# Tuning a minibinder against an S9 family peptidase

The target is an S9 family peptidase from Ralstonia wenshanensis, possibly a single domain of it.

Target sequence: MTDVRGREFDWFCTDQKGRIALVATGGEGPVPPEALASMDVHDALGSHIEVAHWGTSEVWLSYSAAGLYVYDWDDSRRAYVRIATPTAPVSVDLAASMRSAAGIPKLNADFERDASIDVA

Starting binder: SHEEYFERKLIVYENLKKYSNKKAYKNKLAELYYKFVVLRDSIEDKDSVVYKKAEEILIEIEKELEKLQ

Folding the sequences together gives this model.
Amino acid sequence: MTDVRGREFDWFCTDQKGRIALVATGGEGPVPPEALASMDVHDALGSHIEVAHWGTSEVWLSYSAAGLYVYDWDDSRRAYVRIATPTAPVSVDLAASMRSAAGIPKLNADFERDASIDVA
Amino acid sequence: SHEEYFERKLIVYENLKKYSNKKAYKNKLAELYYKFVVLRDSIEDKDSVVYKKAEEILIEIEKELEKLQ
Repeated sequence: MTDVRGREFDWFCTDQKGRIALVATGGEGPVPPEALASMDVHDALGSHIEVAHWGTSEVWLSYSAAGLYVYDWDDSRRAYVRIATPTAPVSVDLAASMRSAAGIPKLNADFERDASIDVA
Repeated sequence: SHEEYFERKLIVYENLKKYSNKKAYKNKLAELYYKFVVLRDSIEDKDSVVYKKAEEILIEIEKELEKLQ
């Protein structure tokens, strides 16, 4: 497989100031090699967050409540576009899991300022 | 095209159903639901085949998400 073609994958990353983002590929967005090599780790991290609502943008609010920035793949822009920002601090459990996890990219980014990130 | 996008997302849905991890499954299914909502709402011709297919998939996914609550 030359990519994660057709496979839904959410991966986590940090920016230069330690902020945490969830990045949703939508089955199409590029994945850094570090995260791709650790897909089970990222799936396990995602299982700490329970999606309580769905609909249009409501799905992303559960991640915001967990303290995450959210980027979602936008085909027309060929970029991950910030679609949600945190409404609470990162939970102690998630922060601890992130610190012990392998394969979490640290991006040269500023999630508070960057409306989009380009991994590929 | 809307048809090509629908087919790509349908593949994602088909692959997702093969996963056994229930917690990650619900989260990913809810994200996919969002993608189909955005697609359906972007289609101007509400009588088109692709619009109707998107609505059928949304009904299916909604029922599944309600069971997972």

Nothing here was measured: all structures and effects on binding are computational predictions.

## 1. Y5L/N27H/E66Y

Q: What does Y5L/N27H/E66Y do to the starting binder?

A: Predicted affinity is lower, so the start remains the incumbent. Binder Asn27 hydrogen-bonds to the backbone of target Gly46, Ile49 and Val51, while histidine misses the Val51 bond. Binder Arg8 also loses its salt bridge to target Asp75. These losses may outweigh the closer packing of the new Leu5 and Tyr66.

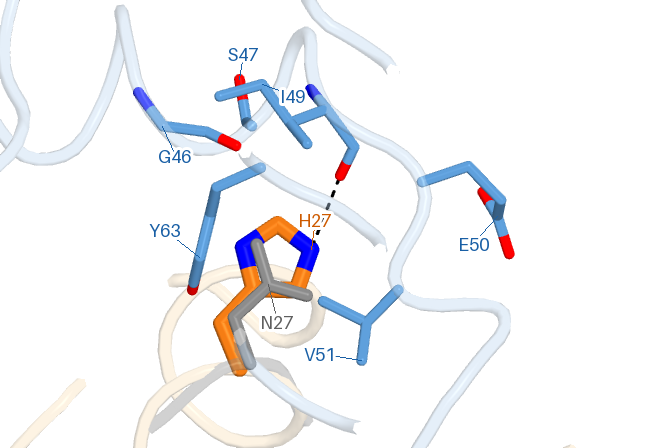
N27H near target Gly46, Ile49 and Val51, with the old side chain gray, the new one orange and target residues blue. Here and below, any dashes link polar atoms that lie close in one sampled model; the discussion ignores those that don't recur across predictions.

## 2. R8N/V12Q/Y34Q

Q: How does R8N/V12Q/Y34Q fare?

A: The modelled interaction gets much weaker. The changes remove binder Arg8's salt bridges to target Glu28 and Asp75, along with the packing side chains Val12 and Tyr34. This candidate cannot be placed reliably on the target, so its new contacts are unknown.

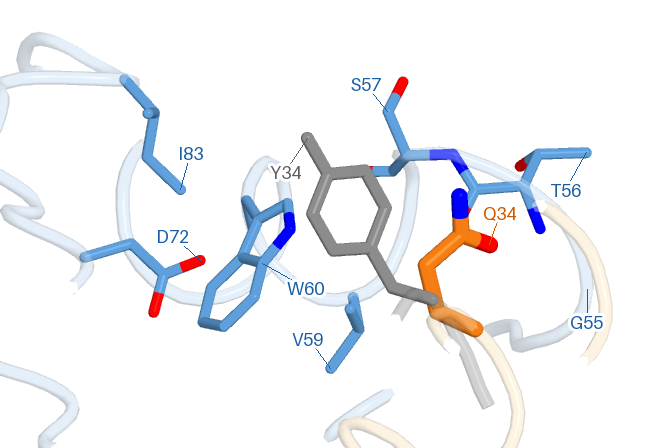
Y34Q beside target Thr56, Ser57, Val59 and Trp60.

## 3. E31I/Y33H/K35R

Q: What comes of E31I/Y33H/K35R, all in helix 2?

A: Predicted affinity is higher, and this becomes the incumbent. Binder Glu31 sat near the like charges of target Glu8 and Asp10; isoleucine sheds that charge and still rests against target Trp60. Arg35 keeps lysine's salt bridge to target Asp72 and adds one to Glu8. Both plausibly help, while His33 touches the same target residues as tyrosine did.

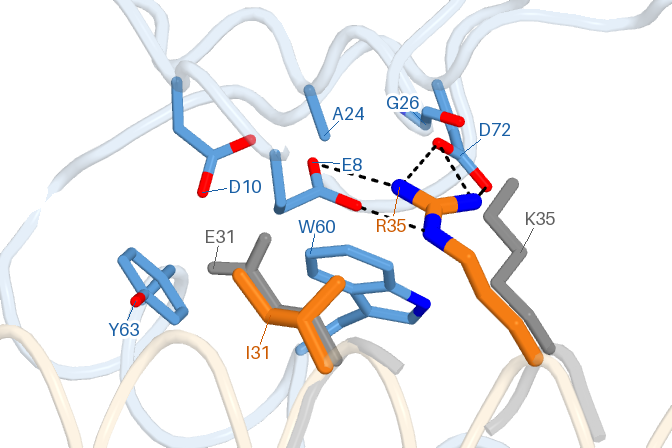
E31I and K35R among target Glu8, Asp10, Trp60 and Asp72.

## 4. V12Y/N21Y/I31H

Q: Where does V12Y/N21Y/I31H lead?

A: To much lower predicted affinity. Binder Tyr12 and His31 make new hydrogen bonds, and Tyr21 in the loop only grazes the target. However, binder Lys9 and Lys28 lose salt bridges to target Glu28 and Asp10 respectively, perhaps because the new rings disturb the fit.

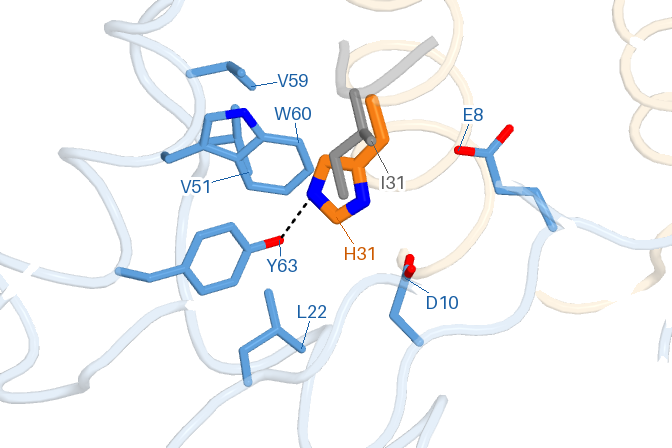
I31H near target Asp10, Trp60 and Tyr63.

## 5. I31L/H33F

Q: How does I31L/H33F compare?

A: Predicted affinity is about the same, and the incumbent stays. Binder Leu31 still meets target Glu8 and Trp60, and Phe33 still lies against target Trp54 and Gly55. Both positions seem to tolerate a similar shape.

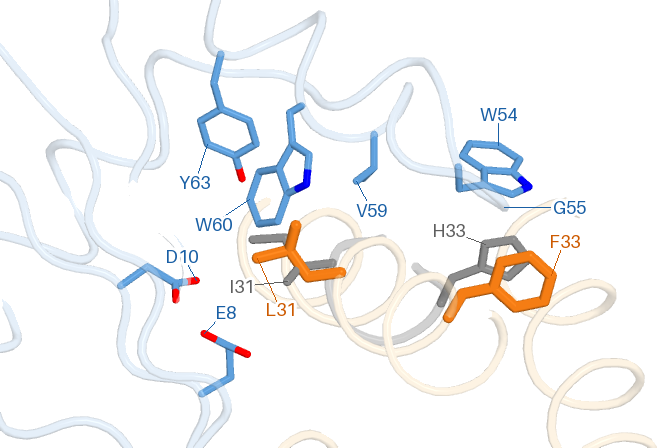
I31L and H33F with target Glu8, Trp54, Gly55 and Trp60.

## 6. R8D/N27F/A30V

Q: What happens with R8D/N27F/A30V?

A: The modelled interaction becomes far weaker. Binder Asp8 puts a negative charge beside target Glu28, where arginine had a salt bridge. Phe27 has no side-chain group to replace asparagine's hydrogen bonds to the target backbone. Val30 fits closer to target Val51, Trp54 and Val59, apparently without compensating.

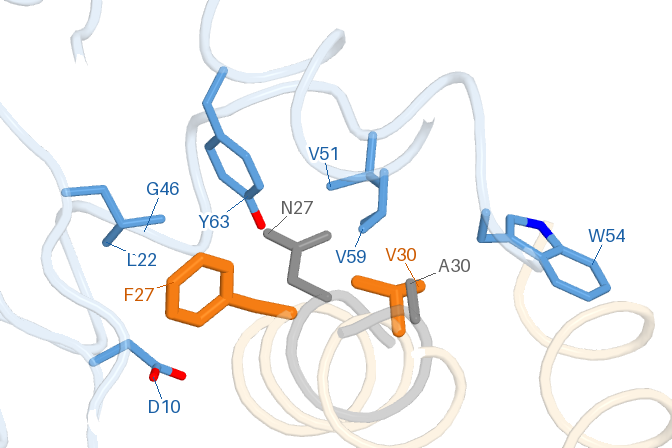
N27F and A30V near target Gly46, Val51, Trp54 and Tyr63.

## 7. R35K/L65E

Q: What is the effect of R35K/L65E?

A: Predicted affinity is much lower. Binder Lys35 pairs with target Asp72 but not Glu8, suggesting that arginine's broad guanidinium group is needed to span both. In helix 3, Glu65 still touches target Trp54, though a charge probably suits that ring less than leucine does.

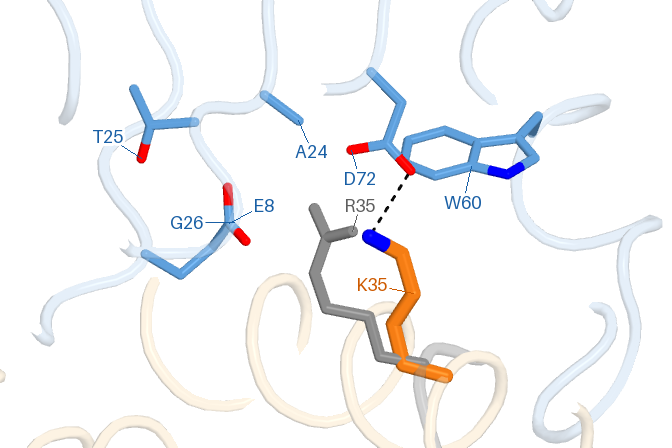
R35K with target Glu8, Gly26 and Asp72.

## 8. L65A/E66N

Q: What does L65A/E66N do in helix 3?

A: It makes the modelled interaction weaker. Binder Ala65 still reaches target Trp54 but offers less surface than leucine, and Asn66 loses glutamate's contact with that ring. Poorer cover for the tryptophan is a likely cause.

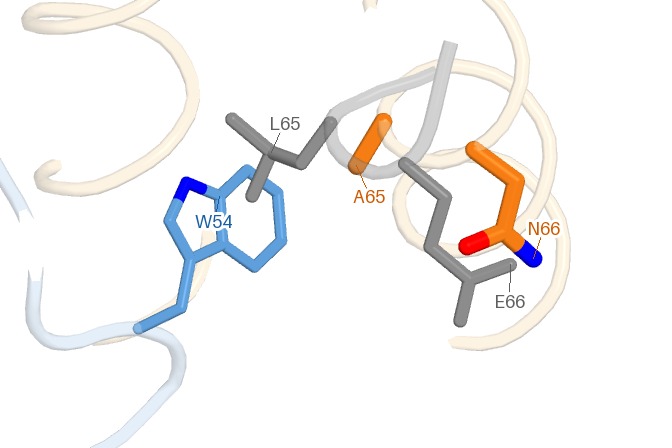
L65A and E66N beside target Trp54.

## 9. K26M/R35Y

Q: How does K26M/R35Y turn out?

A: Predicted affinity falls sharply. Binder Tyr35 hydrogen-bonds to target Asp72, but a neutral ring cannot replace arginine's salt bridges. Met26 also gives up lysine's hydrogen bond to the backbone of target Val51. Either loss could matter.

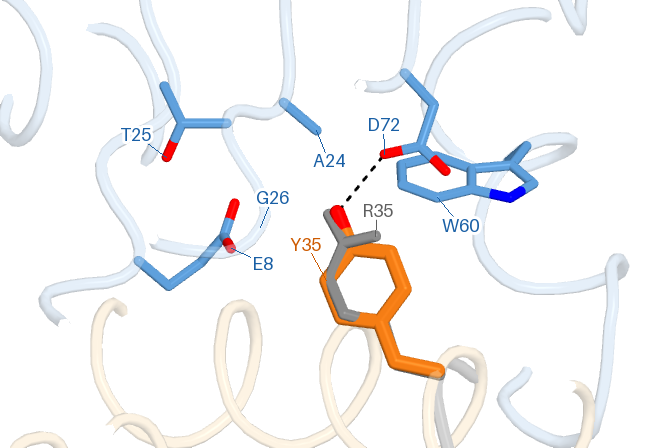
R35Y near target Glu8, Gly26 and Asp72.

## 10. K23I/K28H/H33Y

Q: What follows from K23I/K28H/H33Y?

A: The modelled interaction is essentially unchanged, so the incumbent is kept. Binder His28 loses lysine's salt bridges but hydrogen-bonds to target Asp10 and the Glu8 backbone, which may suffice. Ile23 trades polar bonds for plain packing against target Ser47 and Glu50, and Tyr33 keeps histidine's contacts.

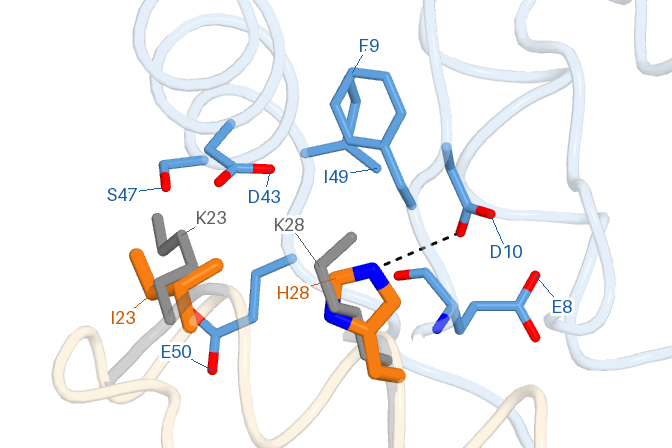
K28H and K23I with target Glu8, Asp10, Ser47 and Glu50.

## 11. I31L/R35K/E66R

Q: How does the binder respond to I31L/R35K/E66R?

A: Its predicted affinity is far lower. Binder Lys35 again misses target Glu8, while Leu31 and Arg66 stay against target Trp60 and Trp54 respectively. Leucine was tolerated in candidate 5, so suspicion falls on R35K, although that change is never tested alone.

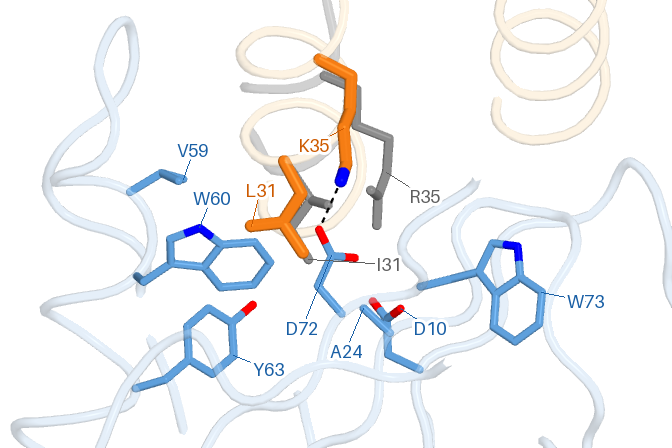
I31L and R35K near target Val59, Trp60 and Asp72.

## 12. K28N/Y34L/Q69L

Q: What does K28N/Y34L/Q69L bring?

A: A much weaker modelled interaction. Binder Lys28 bonded to the target's Glu8 backbone and paired with Asp10 and Asp43; the shorter asparagine hardly reaches that patch. Leu34 keeps tyrosine's partners and the terminal Leu69 settles against target Trp54, so the clearest loss is at position 28.

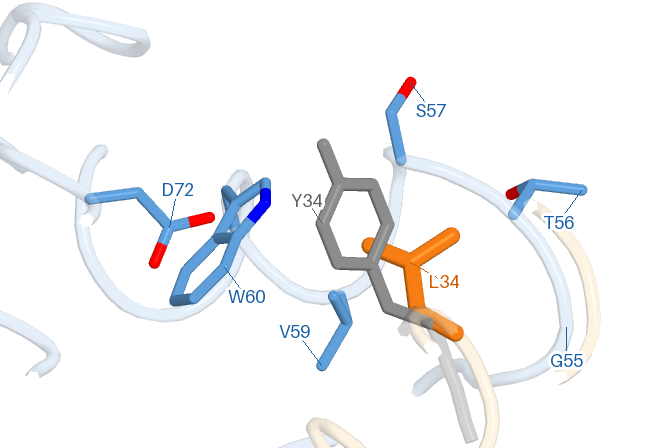
Y34L against target Thr56, Ser57, Val59 and Trp60.

## 13. R8I/K28Q/L65Y

Q: Where does R8I/K28Q/L65Y land?

A: Far below the incumbent in predicted affinity. Binder Ile8 touches target Arg5 and Glu28 without arginine's salt bridges, and Gln28 merely brushes target Glu8. Tyr65 stays on target Trp54. Removing positive charges that face an acidic surface probably explains the drop.

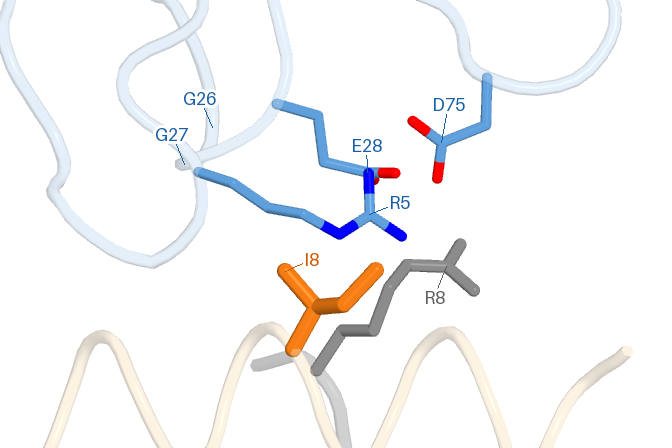
R8I near target Arg5, Glu28 and Asp75.

## 14. V12I/I31T

Q: What about V12I/I31T?

A: The modelled interaction gets far weaker. In helix 1, binder Ile12 keeps valine's contacts and adds target Arg7. The smaller, polar Thr31 loses touch with target Trp60, which points to the value of hydrophobic contact there.

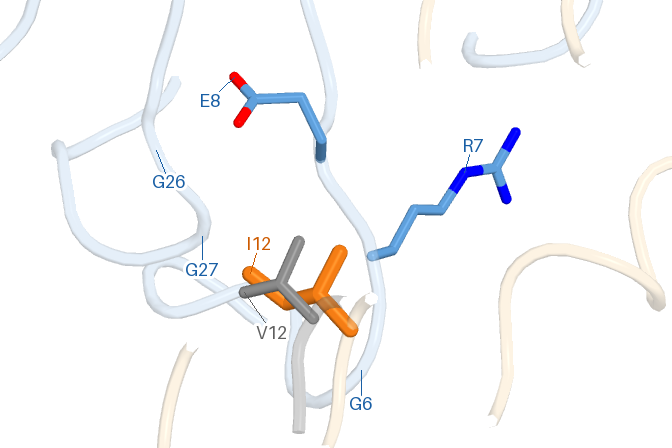
V12I beside target Gly6, Arg7 and Glu8.

## 15. I31M/R35Y/Q69K

Q: How does I31M/R35Y/Q69K perform?

A: Predicted affinity is much lower. Binder Met31 extends to target Asp10 and Tyr63, and Lys69 leans on target Trp54. Tyr35 again forfeits the salt bridges to target Glu8 and Asp72, and the added packing seems a poor substitute.

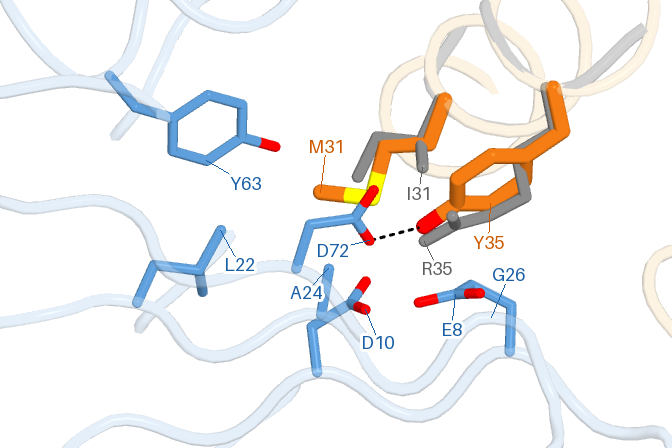
I31M and R35Y among target Glu8, Asp10, Tyr63 and Asp72.

## 16. K23T/A24V

Q: What results from K23T/A24V, early in helix 2?

A: The modelled interaction gets stronger, making this the incumbent. Binder Val24 reaches target Asp43, where alanine had little contact with anything on the target. Thr23 stays against target Ser47 and Glu50 without lysine's polar bonds. Binder Tyr19 and Asn27 gain hydrogen bonds to target Arg7 and the Val51 backbone respectively. Those bonds also appeared in candidate 5 without a net gain, so a snugger local fit may be the difference.

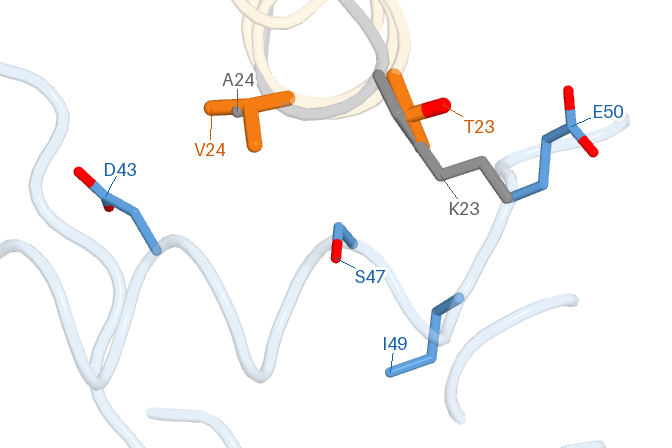
K23T and A24V near target Asp43, Ser47 and Glu50.

## What this target wants

Candidate 16 is the best overall. It carries K23T/A24V/E31I/Y33H/K35R, and its predicted affinity is much higher than the starting binder's.

Final binder: SHEEYFERKLIVYENLKKYSNKTVYKNKLAILHYRFVVLRDSIEDKDSVVYKKAEEILIEIEKELEKLQ

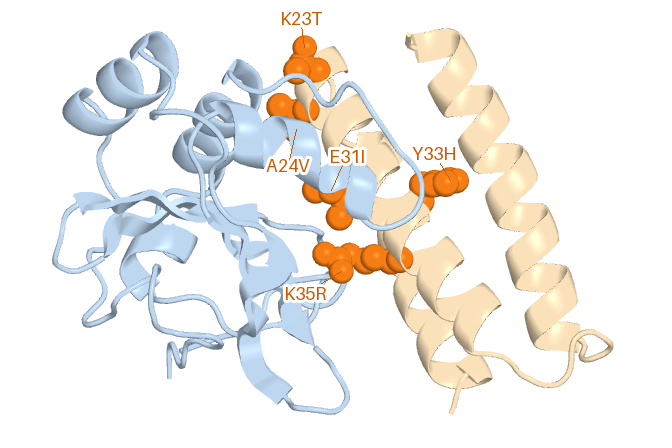
The final complex, with the target pale blue, the binder pale orange and side chains that differ from the start as orange spheres.

Changes always came in groups, so preferences at single positions are inferences. The predictions favor positive side chains facing the target's acids: binder Arg35 between target Glu8 and Asp72, binder Arg8 and Lys9 at target Glu28, and binder Lys28 at target Asp10 and Asp43. Every candidate that replaces Arg35 or Arg8 has much lower predicted affinity. At position 28, histidine appears acceptable.

Around the target's Trp60 and Trp54, the predictions favor isoleucine or leucine at binder position 31, a ring at 33, tyrosine at 34 and leucine at 65. Elsewhere on the binder they favor Asn27 for bonding to the target backbone, and compact side chains at Val12, Thr23 and Val24.

They argue against acids at binder positions 8 and 31, polar replacements for Ile31, asparagine or glutamine at 28, and giving up the central salt bridges for extra packing.